The target is a DUF503 domain-containing protein.

Target sequence (residues written without a prefix): MTIGFCLLELYLPESGSLKGKRSILEGLTKRVRNKFNISISELSDNDLWQKAVLGVAIVCNDSRHANQVLSKVVDLVQKDHRVHLVDYSLEMI

Starting antibody Fv (heavy chain H:, light chain L:, each numbered sequentially): VH: EVQLVESGGGLVQPGGSLRLSCAASGYTFSDSKINWVRQAPGKGLEWVGWINPNNGETTYAADFKRRFTFSLDTSKSTAYLQMNSLRAEDTAVYYCAKIPKDTEFNPGYEGVWGQGTLVTVSS VL: DIQLTQSPSSLSASVGDRVTITCSASQDIFDDLNWYQQKPGKAPKVLIYFAANLQSGVPSRFSGSGSGTDFTLTISSLQPEDFATYYCQQLFDDPYTFGQGTKVEIK

Here is the predicted structure of the unmutated complex.
Amino acid sequence: MTIGFCLLELYLPESGSLKGKRSILEGLTKRVRNKFNISISELSDNDLWQKAVLGVAIVCNDSRHANQVLSKVVDLVQKDHRVHLVDYSLEMI
Amino acid sequence: EVQLVESGGGLVQPGGSLRLSCAASGYTFSDSKINWVRQAPGKGLEWVGWINPNNGETTYAADFKRRFTFSLDTSKSTAYLQMNSLRAEDTAVYYCAKIPKDTEFNPGYEGVWGQGTLVTVSS
Amino acid sequence: DIQLTQSPSSLSASVGDRVTITCSASQDIFDDLNWYQQKPGKAPKVLIYFAANLQSGVPSRFSGSGSGTDFTLTISSLQPEDFATYYCQQLFDDPYTFGQGTKVEIK
């Protein structure tokens, strides 16, 4: 039993409002949920409209698989031009 | 084996109502949205909408939002499409489908279409 | 709504030919595009998901490529069972629209 956890620290240089930030994050998280069987949520609770932290979790029986899926999520986020990935972390619990 | 099986199609008069069923098996029902797609005779595919069995969320294409309603019976792993105020142009084969996810270890996330059920609206 | 335009609308080809079908999106959809095969009287079948991933059980002569707005489905050596209509579908944003289809016929 493995829980894979990934934090994504994002910068949204083109966001001009909290509504704009919400729209971009909804689009990004929708894409991640559509492609992978994972849980994803915004974890930041500040009202900075150019910054966000997303948490991604997967439960599976193989830490290699968890790492592969979370690495693919990171790749997807890196390729999405609406956001800039500032930093990320992967942890197997 | 992952399967989706539609049922409930038939002949109905204009203005009538019909409920279609999509019975799912071989995977965890809450893991994937159920998409509804229709195809009029000799025509292409038209997306009707989806329902998410995980949380009951729905989305409809604009043309159907007022007359079509999705629902679920999670105890039967079944999605429903309620069609009201039917018109001749609603004549089509109706499919339910699930979209693949990237899942190298869980074949239940593969993309699957049902065989379709024919709805004929005839005046 | 995101419009998908397939080209060509139909084609005739011989067994063994290389066949290329394109799908153009009205806006950037990243790689959020699937390809389906439909034979007459049958339900559609998934060939390619998210632009380039081959679904299990689909022959390796099928491949997908592209990102952004321009996508291609390729059949490297057409077989008799490949005569069908092919559809693209975008999965980027609701409504999840389809292309108009490309009919591949035997010459």

All structures and binding changes here come from computation, not laboratory measurement.

## Candidate 1

We assess L:Asp28 to Asn with L:Leu91 to Lys. Predicted verdict: a large loss. In the parent sequence, L:Asp28 (CDR-L1) hydrogen-bonds to target His81, and the L:Leu91 backbone (CDR-L3) to Asn34. The candidate has no reliable pose, but added positive charge may suit this lysine- and arginine-rich surface poorly.

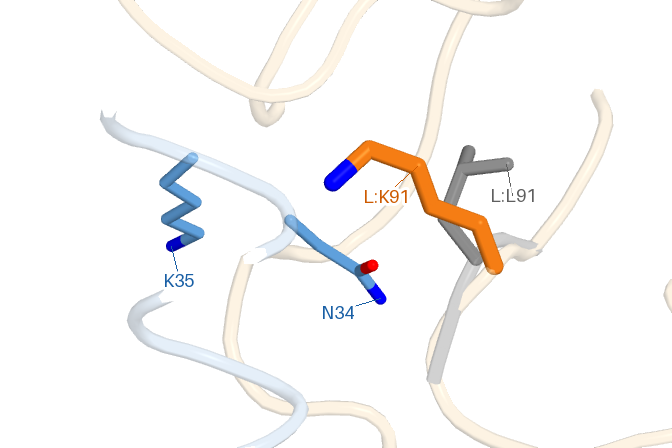
L:Leu91 to Lys, overlaid on the parent pose near Asn34 and Lys35 (old side chain gray, new orange, target blue). Here and below, any dashes link polar atoms that lie close in one sampled model; the text follows the consensus of the predictions, so the two can differ.

## Candidate 2

The predicted outcome of H:Asp102 to Thr, L:Phe30 to Gly, L:Asp32 to Asn and L:Phe92 to Val is a large loss. The aspartates formed salt bridges, H:Asp102 with Lys72 and L:Asp32 with Arg31 and Lys35, while both rings lay against Arg31 and Arg82. No dependable pose emerges, plausibly because charge and packing surface vanish together.

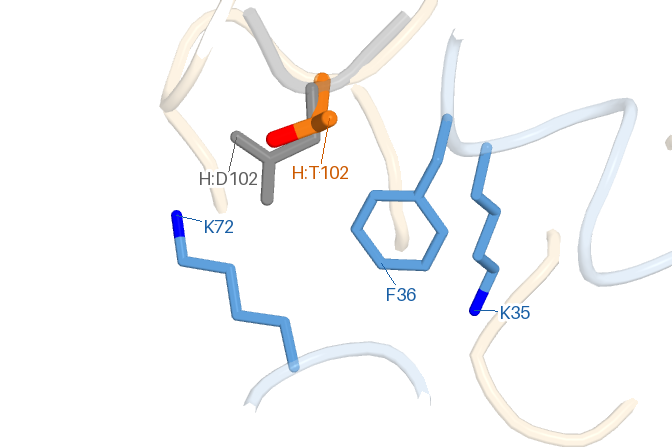
H:Asp102 to Thr, overlaid on the parent pose near Lys35, Phe36 and Lys72.

## Candidate 3

With H:Lys33 to Arg and H:Thr103 to Asp, modelled binding is far superior to the parent's. In CDR-H1, lysine only grazed Asn34; arginine hydrogen-bonds to it, while L:Tyr96 stops doing so. In CDR-H3, threonine had no lasting contact; aspartate rests against the helical His65 and hydrogen-bonds to it. Either new bond may explain the gain, and both substitutions carry forward.

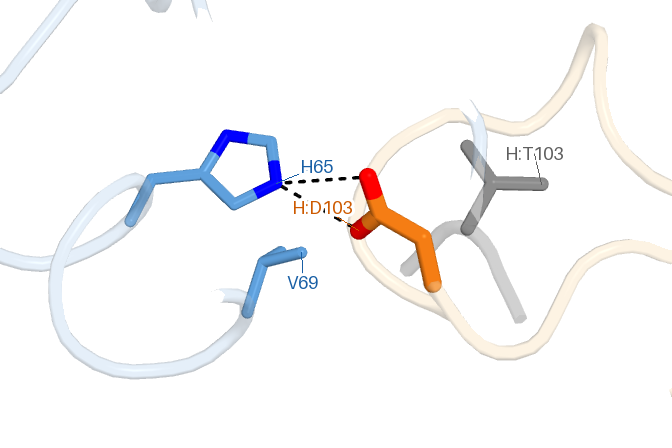
H:Thr103 to Asp, with His65 and Val69.

## Candidate 4

Predicted binding after H:Asp102 to Leu, L:Ala52 to Asp, L:Phe92 to Tyr and L:Asp93 to Asn is stronger. H:Leu102 gives up the Lys72 salt bridge but keeps its backbone bond to Lys35 and packs against Lys35 and Phe36, a plausible fit for a nonpolar side chain. H:Asp103 now also reaches Val69.

L:Tyr92 stays against Arg31 and trades packing on Arg82 for a hydrogen bond. L:Asn93 turns a salt bridge with Lys30 into a hydrogen bond. Position L:52 (CDR-L2) makes no lasting contact either way. Credit cannot be divided, and all four join the parent sequence.

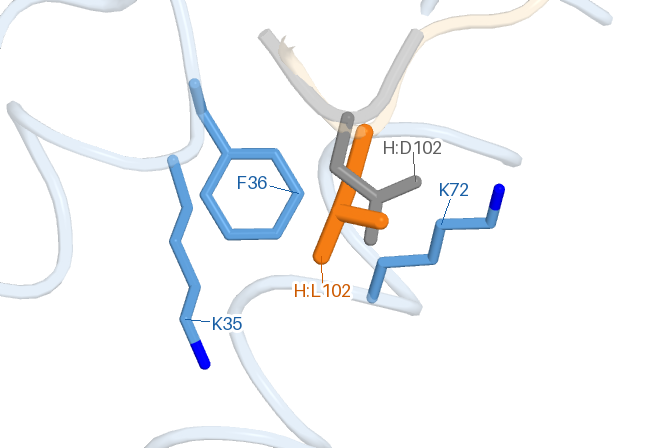
H:Asp102 to Leu, with Lys35, Phe36 and Lys72.

## Candidate 5

The binder is altered by H:Tyr109 to Trp and L:Leu91 to Gln. Its predicted grip loosens greatly. Tyrosine, in CDR-H3, packed against and hydrogen-bonded to the loop residue Asn37; the bulkier tryptophan loses both contacts. L:Gln91 lacks the backbone bond to Asn34, suggesting that this side chain helps position the main chain.

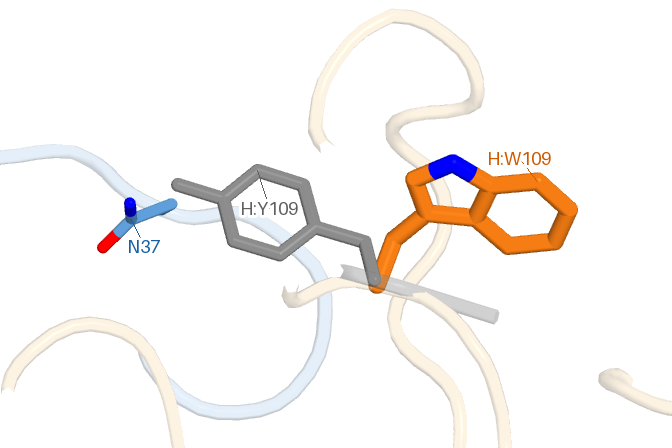
H:Tyr109 to Trp, with Asn37.

## Candidate 6

We assess H:Asp31 to Ser with H:Asp103 to Glu. Predicted verdict: a loss. Position H:31 only brushes Asn37 either way. Glutamate keeps the packing on His65 and Val69, but hydrogen-bonds to the Asn37 backbone instead of His65. Since its charge is unchanged, length may be what matters.

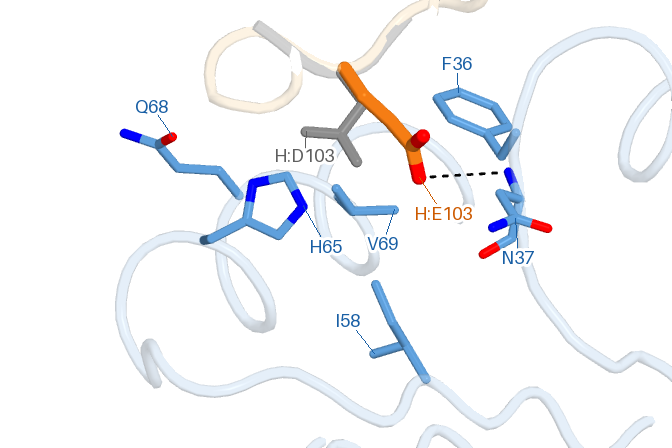
H:Asp103 to Glu, with Asn37, His65 and Val69.

## Candidate 7

The computed outcome of H:Tyr109 to Gly and L:Tyr92 to Arg is a large loss. Glycine removes the ring that met Asn37, and arginine brings positive charge where tyrosine met Arg31 and Arg82. Repulsion is plausible, but the pose is too uncertain to tell.

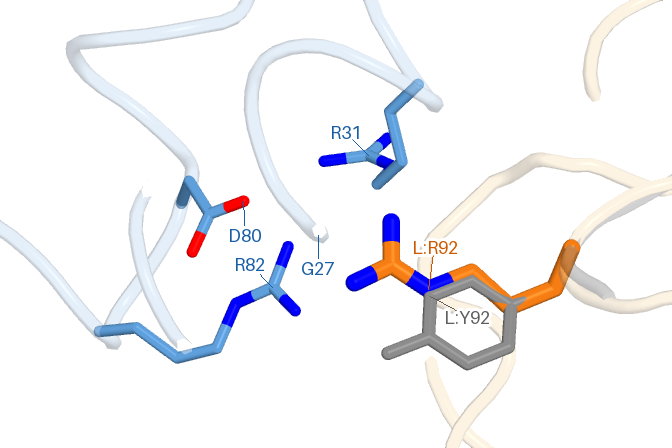
L:Tyr92 to Arg, overlaid on the parent pose near Arg31 and Arg82.

## Candidate 8

With H:Phe105 to Trp, L:Phe30 to Tyr, L:Phe50 to Tyr and L:Tyr92 to Phe, modelled binding is inferior to the parent's. H:Phe105 lay along Arg64, His65 and Gln68; tryptophan keeps only His65. L:Tyr30 gains a bond to the His81 backbone but leaves Arg82, as does L:Phe92. L:Tyr50 still rests on Lys35. Despite gains elsewhere, the L:Asp28 and L:Leu91 hydrogen bonds disappear, so aromatic rings seem not to be freely interchangeable here.

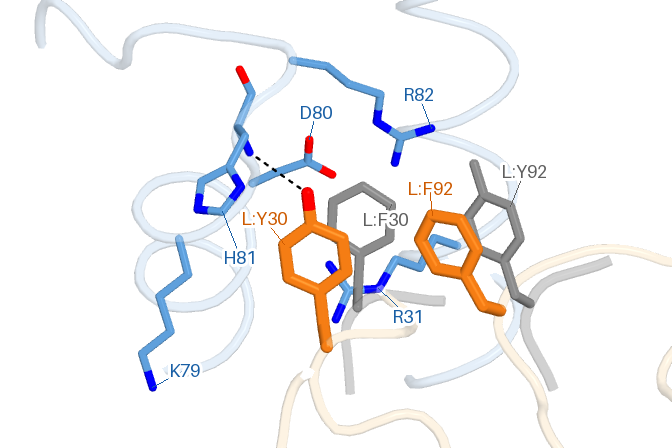
L:Phe30 to Tyr and L:Tyr92 to Phe, with Arg31, His81 and Arg82.

## Candidate 9

Predicted binding after H:Arg33 to Lys, H:Leu102 to Asp, H:Phe105 to Tyr and H:Tyr109 to Phe is much weaker. H:Lys33 loses the bond to Asn34, and H:Tyr105 slips off the His65 helix. H:Phe109 still touches Asn37 but has no hydroxyl to bond with it. H:Asp102 regains the Lys72 salt bridge at the cost of packing on Lys35, which apparently cannot offset these losses.

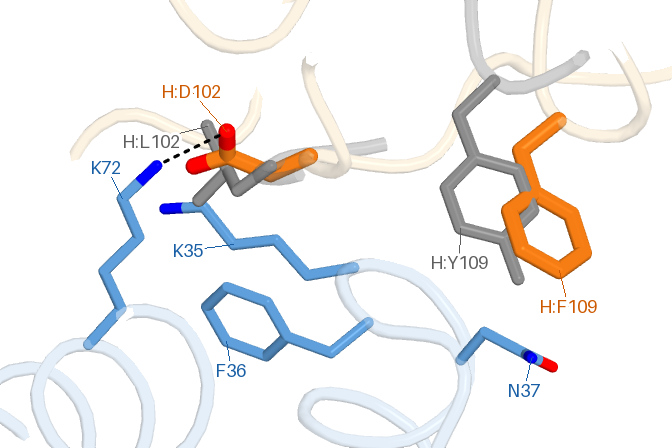
H:Leu102 to Asp and H:Tyr109 to Phe, with Lys35, Asn37 and Lys72.

## Candidate 10

The binder is altered by H:Asp103 to Glu, H:Tyr109 to Asp, L:Phe30 to Trp and L:Tyr92 to Arg. Its predicted grip loosens sharply. The original residues held His65, Asn37 and the patch formed by Arg31 and the Asp80–Arg82 loop. All three sites may be disturbed, but no trustworthy pose shows how.

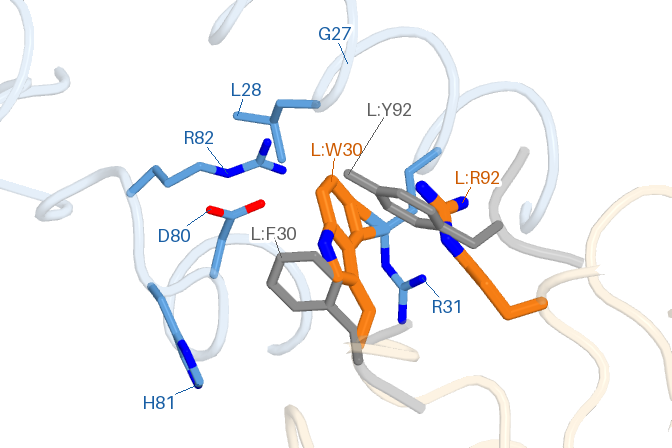
L:Phe30 to Trp and L:Tyr92 to Arg, with Arg31, His81 and Arg82.

## Candidate 11

We assess H:Phe105 to Asp with L:Tyr92 to Phe. Predicted verdict: a loss. The small, charged aspartate abandons the helix surface that the ring covered, and neighbouring H:Glu104 loses its salt bridge to Lys72. L:Phe92 packs against both Arg31 and Arg82 but cannot provide tyrosine's hydrogen bond.

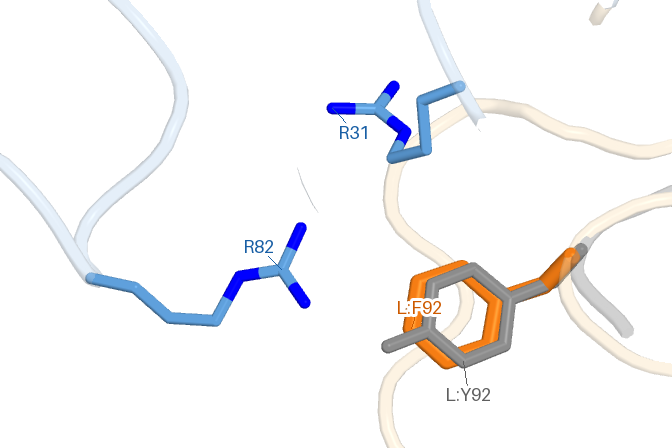
L:Tyr92 to Phe, with Arg31 and Arg82.

## Candidate 12

The predicted outcome of H:Asp103 to Tyr and L:Tyr96 to Arg is a large loss. H:Tyr103 packs against Phe36 and Lys72, bonding to His65 through a backbone contact. L:Arg96 gains a bond to Asn34, which tyrosine only skimmed. However, H:Glu104 loses Lys72 and L:Asn93 loses Lys30, so the new side chains may unsettle their neighbours.

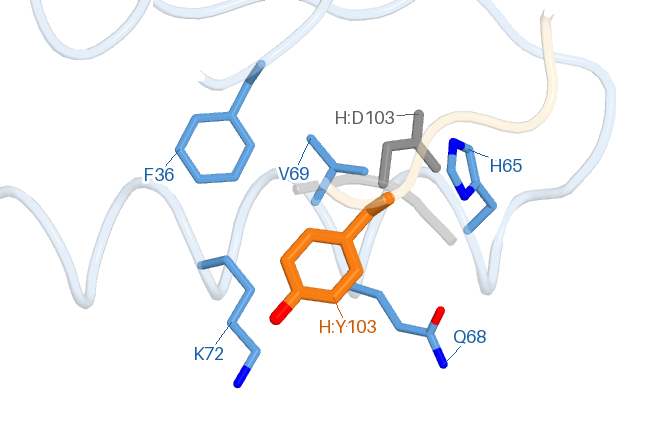
H:Asp103 to Tyr, with Phe36, His65 and Lys72.

## Candidate 13

With L:Leu91 to Phe and L:Asp94 to Ser, modelled binding is far inferior to the parent's. Like glutamine earlier, phenylalanine loses the backbone bond to Asn34. Neutral serine gives up the salt bridge to Lys30. CDR-L3 thus loses two holds on one target helix, and either could matter.

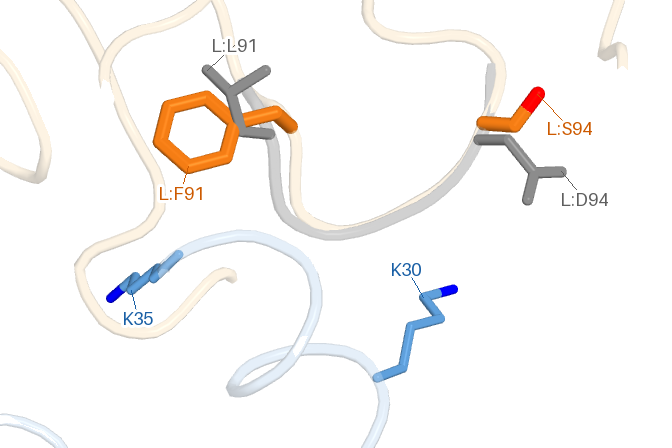
L:Leu91 to Phe and L:Asp94 to Ser, with Lys30 and Lys35.

## Candidate 14

Predicted binding after H:Leu102 to Trp and H:Glu104 to Phe is much weaker. Tryptophan keeps the backbone bond to Lys35 but shifts its packing from that residue toward Val69 and Lys72. H:Phe104 forfeits the Lys72 salt bridge and finds no stable partner. Added bulk seems a poor replacement for that charge pair.

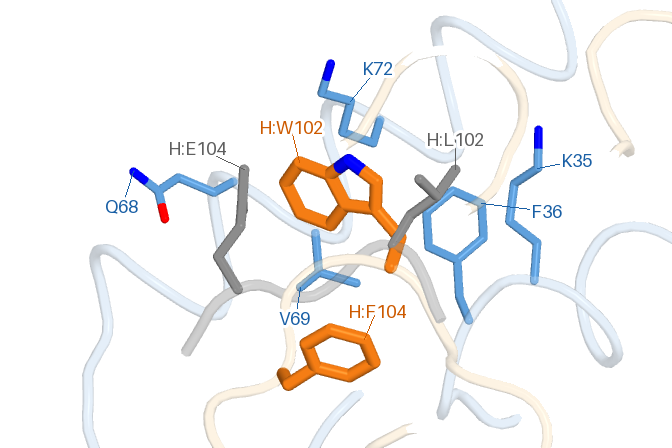
H:Leu102 to Trp and H:Glu104 to Phe, with Lys35, Val69 and Lys72.

## Candidate 15

The binder is altered by H:Asp103 to Gln and L:Asp31 to Pro. Its predicted grip loosens greatly. Glutamine leaves His65 for the Asn37 backbone, while H:Glu104 loses Lys72 and H:Phe105 loses His65 and Gln68. In CDR-L1, uncharged proline removes salt bridges to Arg31 and Lys35. Both chains probably contribute to the loss.

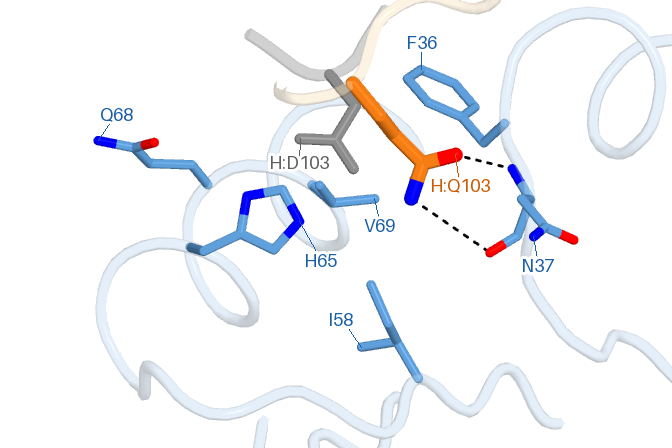
H:Asp103 to Gln, with Asn37, His65 and Val69.

## Candidate 16

We assess L:Phe30 to Tyr with L:Asp94 to Gly. Predicted verdict: a loss. Tyrosine again bonds to the His81 backbone and leaves Arg82, and L:Asp28 again loses His81. Glycine removes the Lys30 salt bridge, and the H:Glu104 bridge also goes. New heavy-chain contacts with Asn34 and Asn37 apparently do not compensate.

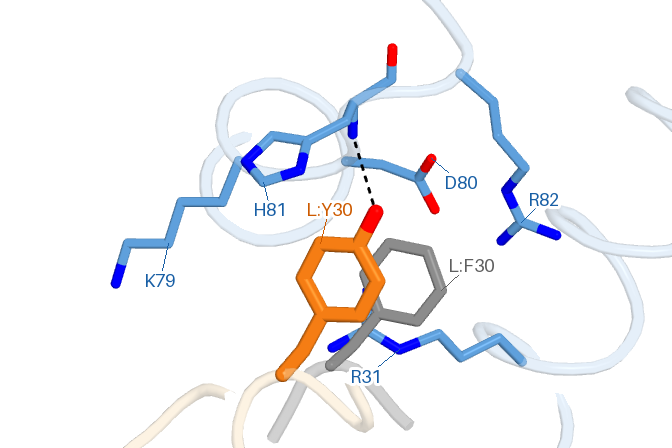
L:Phe30 to Tyr, with Arg31, His81 and Arg82.

## Candidate 17

The computed outcome of H:Arg33 to Lys, H:Asp103 to Glu, H:Phe105 to Ser and L:Tyr96 to Asp is a large loss. Lysine keeps the Asn34 bond this time, so that bond does not strictly require arginine. Glutamate again bonds to the Asn37 backbone instead of His65, and serine leaves the helix uncovered. L:Asp96 gains a salt bridge to Lys30, but L:Asn93 loses its bond there. The weakened hold around His65 is a plausible cause.

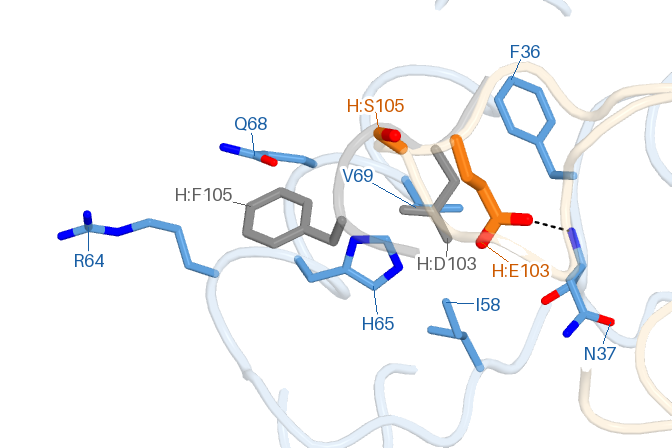
H:Asp103 to Glu and H:Phe105 to Ser, with Asn37, Arg64, His65 and Gln68.

## What the target wants

The best design is candidate 4, which includes candidate 3's substitutions and is predicted to bind far better than the starting antibody.

Final sequence: VH: EVQLVESGGGLVQPGGSLRLSCAASGYTFSDSRINWVRQAPGKGLEWVGWINPNNGETTYAADFKRRFTFSLDTSKSTAYLQMNSLRAEDTAVYYCAKIPKLDEFNPGYEGVWGQGTLVTVSS VL: DIQLTQSPSSLSASVGDRVTITCSASQDIFDDLNWYQQKPGKAPKVLIYFADNLQSGVPSRFSGSGSGTDFTLTISSLQPEDFATYYCQQLYNDPYTFGQGTKVEIK

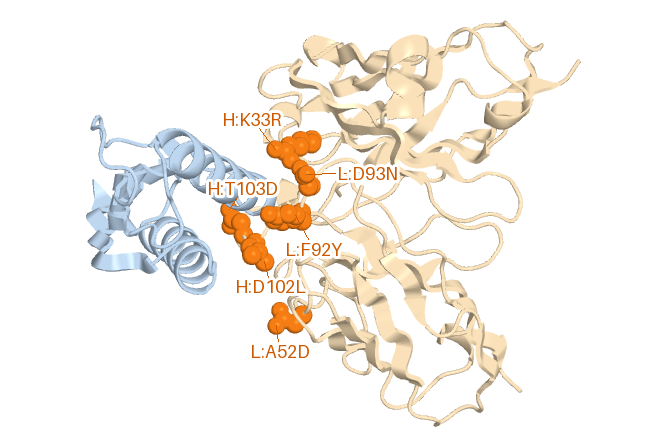
The final complex, with the target pale blue, the binder pale orange and side chains that differ from the start as orange spheres.

Substitutions always came in groups, so individual preferences are inferences. The predictions favor acids facing the target's positive charges: L:Asp31 and L:Asp32 at Arg31 and Lys35, L:Asp94 at Lys30, and H:Glu104 at Lys72. Not every salt bridge is needed, since the best design has nonpolar H:Leu102 against Lys35 and Phe36, and neutral L:Asn93 at Lys30.

They favor a short acid at H:103 for His65, arginine at H:33 and leucine at L:91 for Asn34, and tyrosines at H:109 and L:92 to hydrogen-bond with Asn37 and Arg82. Phenylalanine suits H:105 along the His65 helix and L:30 between Arg31 and the His81 loop.

They disfavor longer side chains at H:103, swapping these rings even for similar ones, removing the acids at L:31, L:94 or H:104, and adding positive charge to CDR-L3.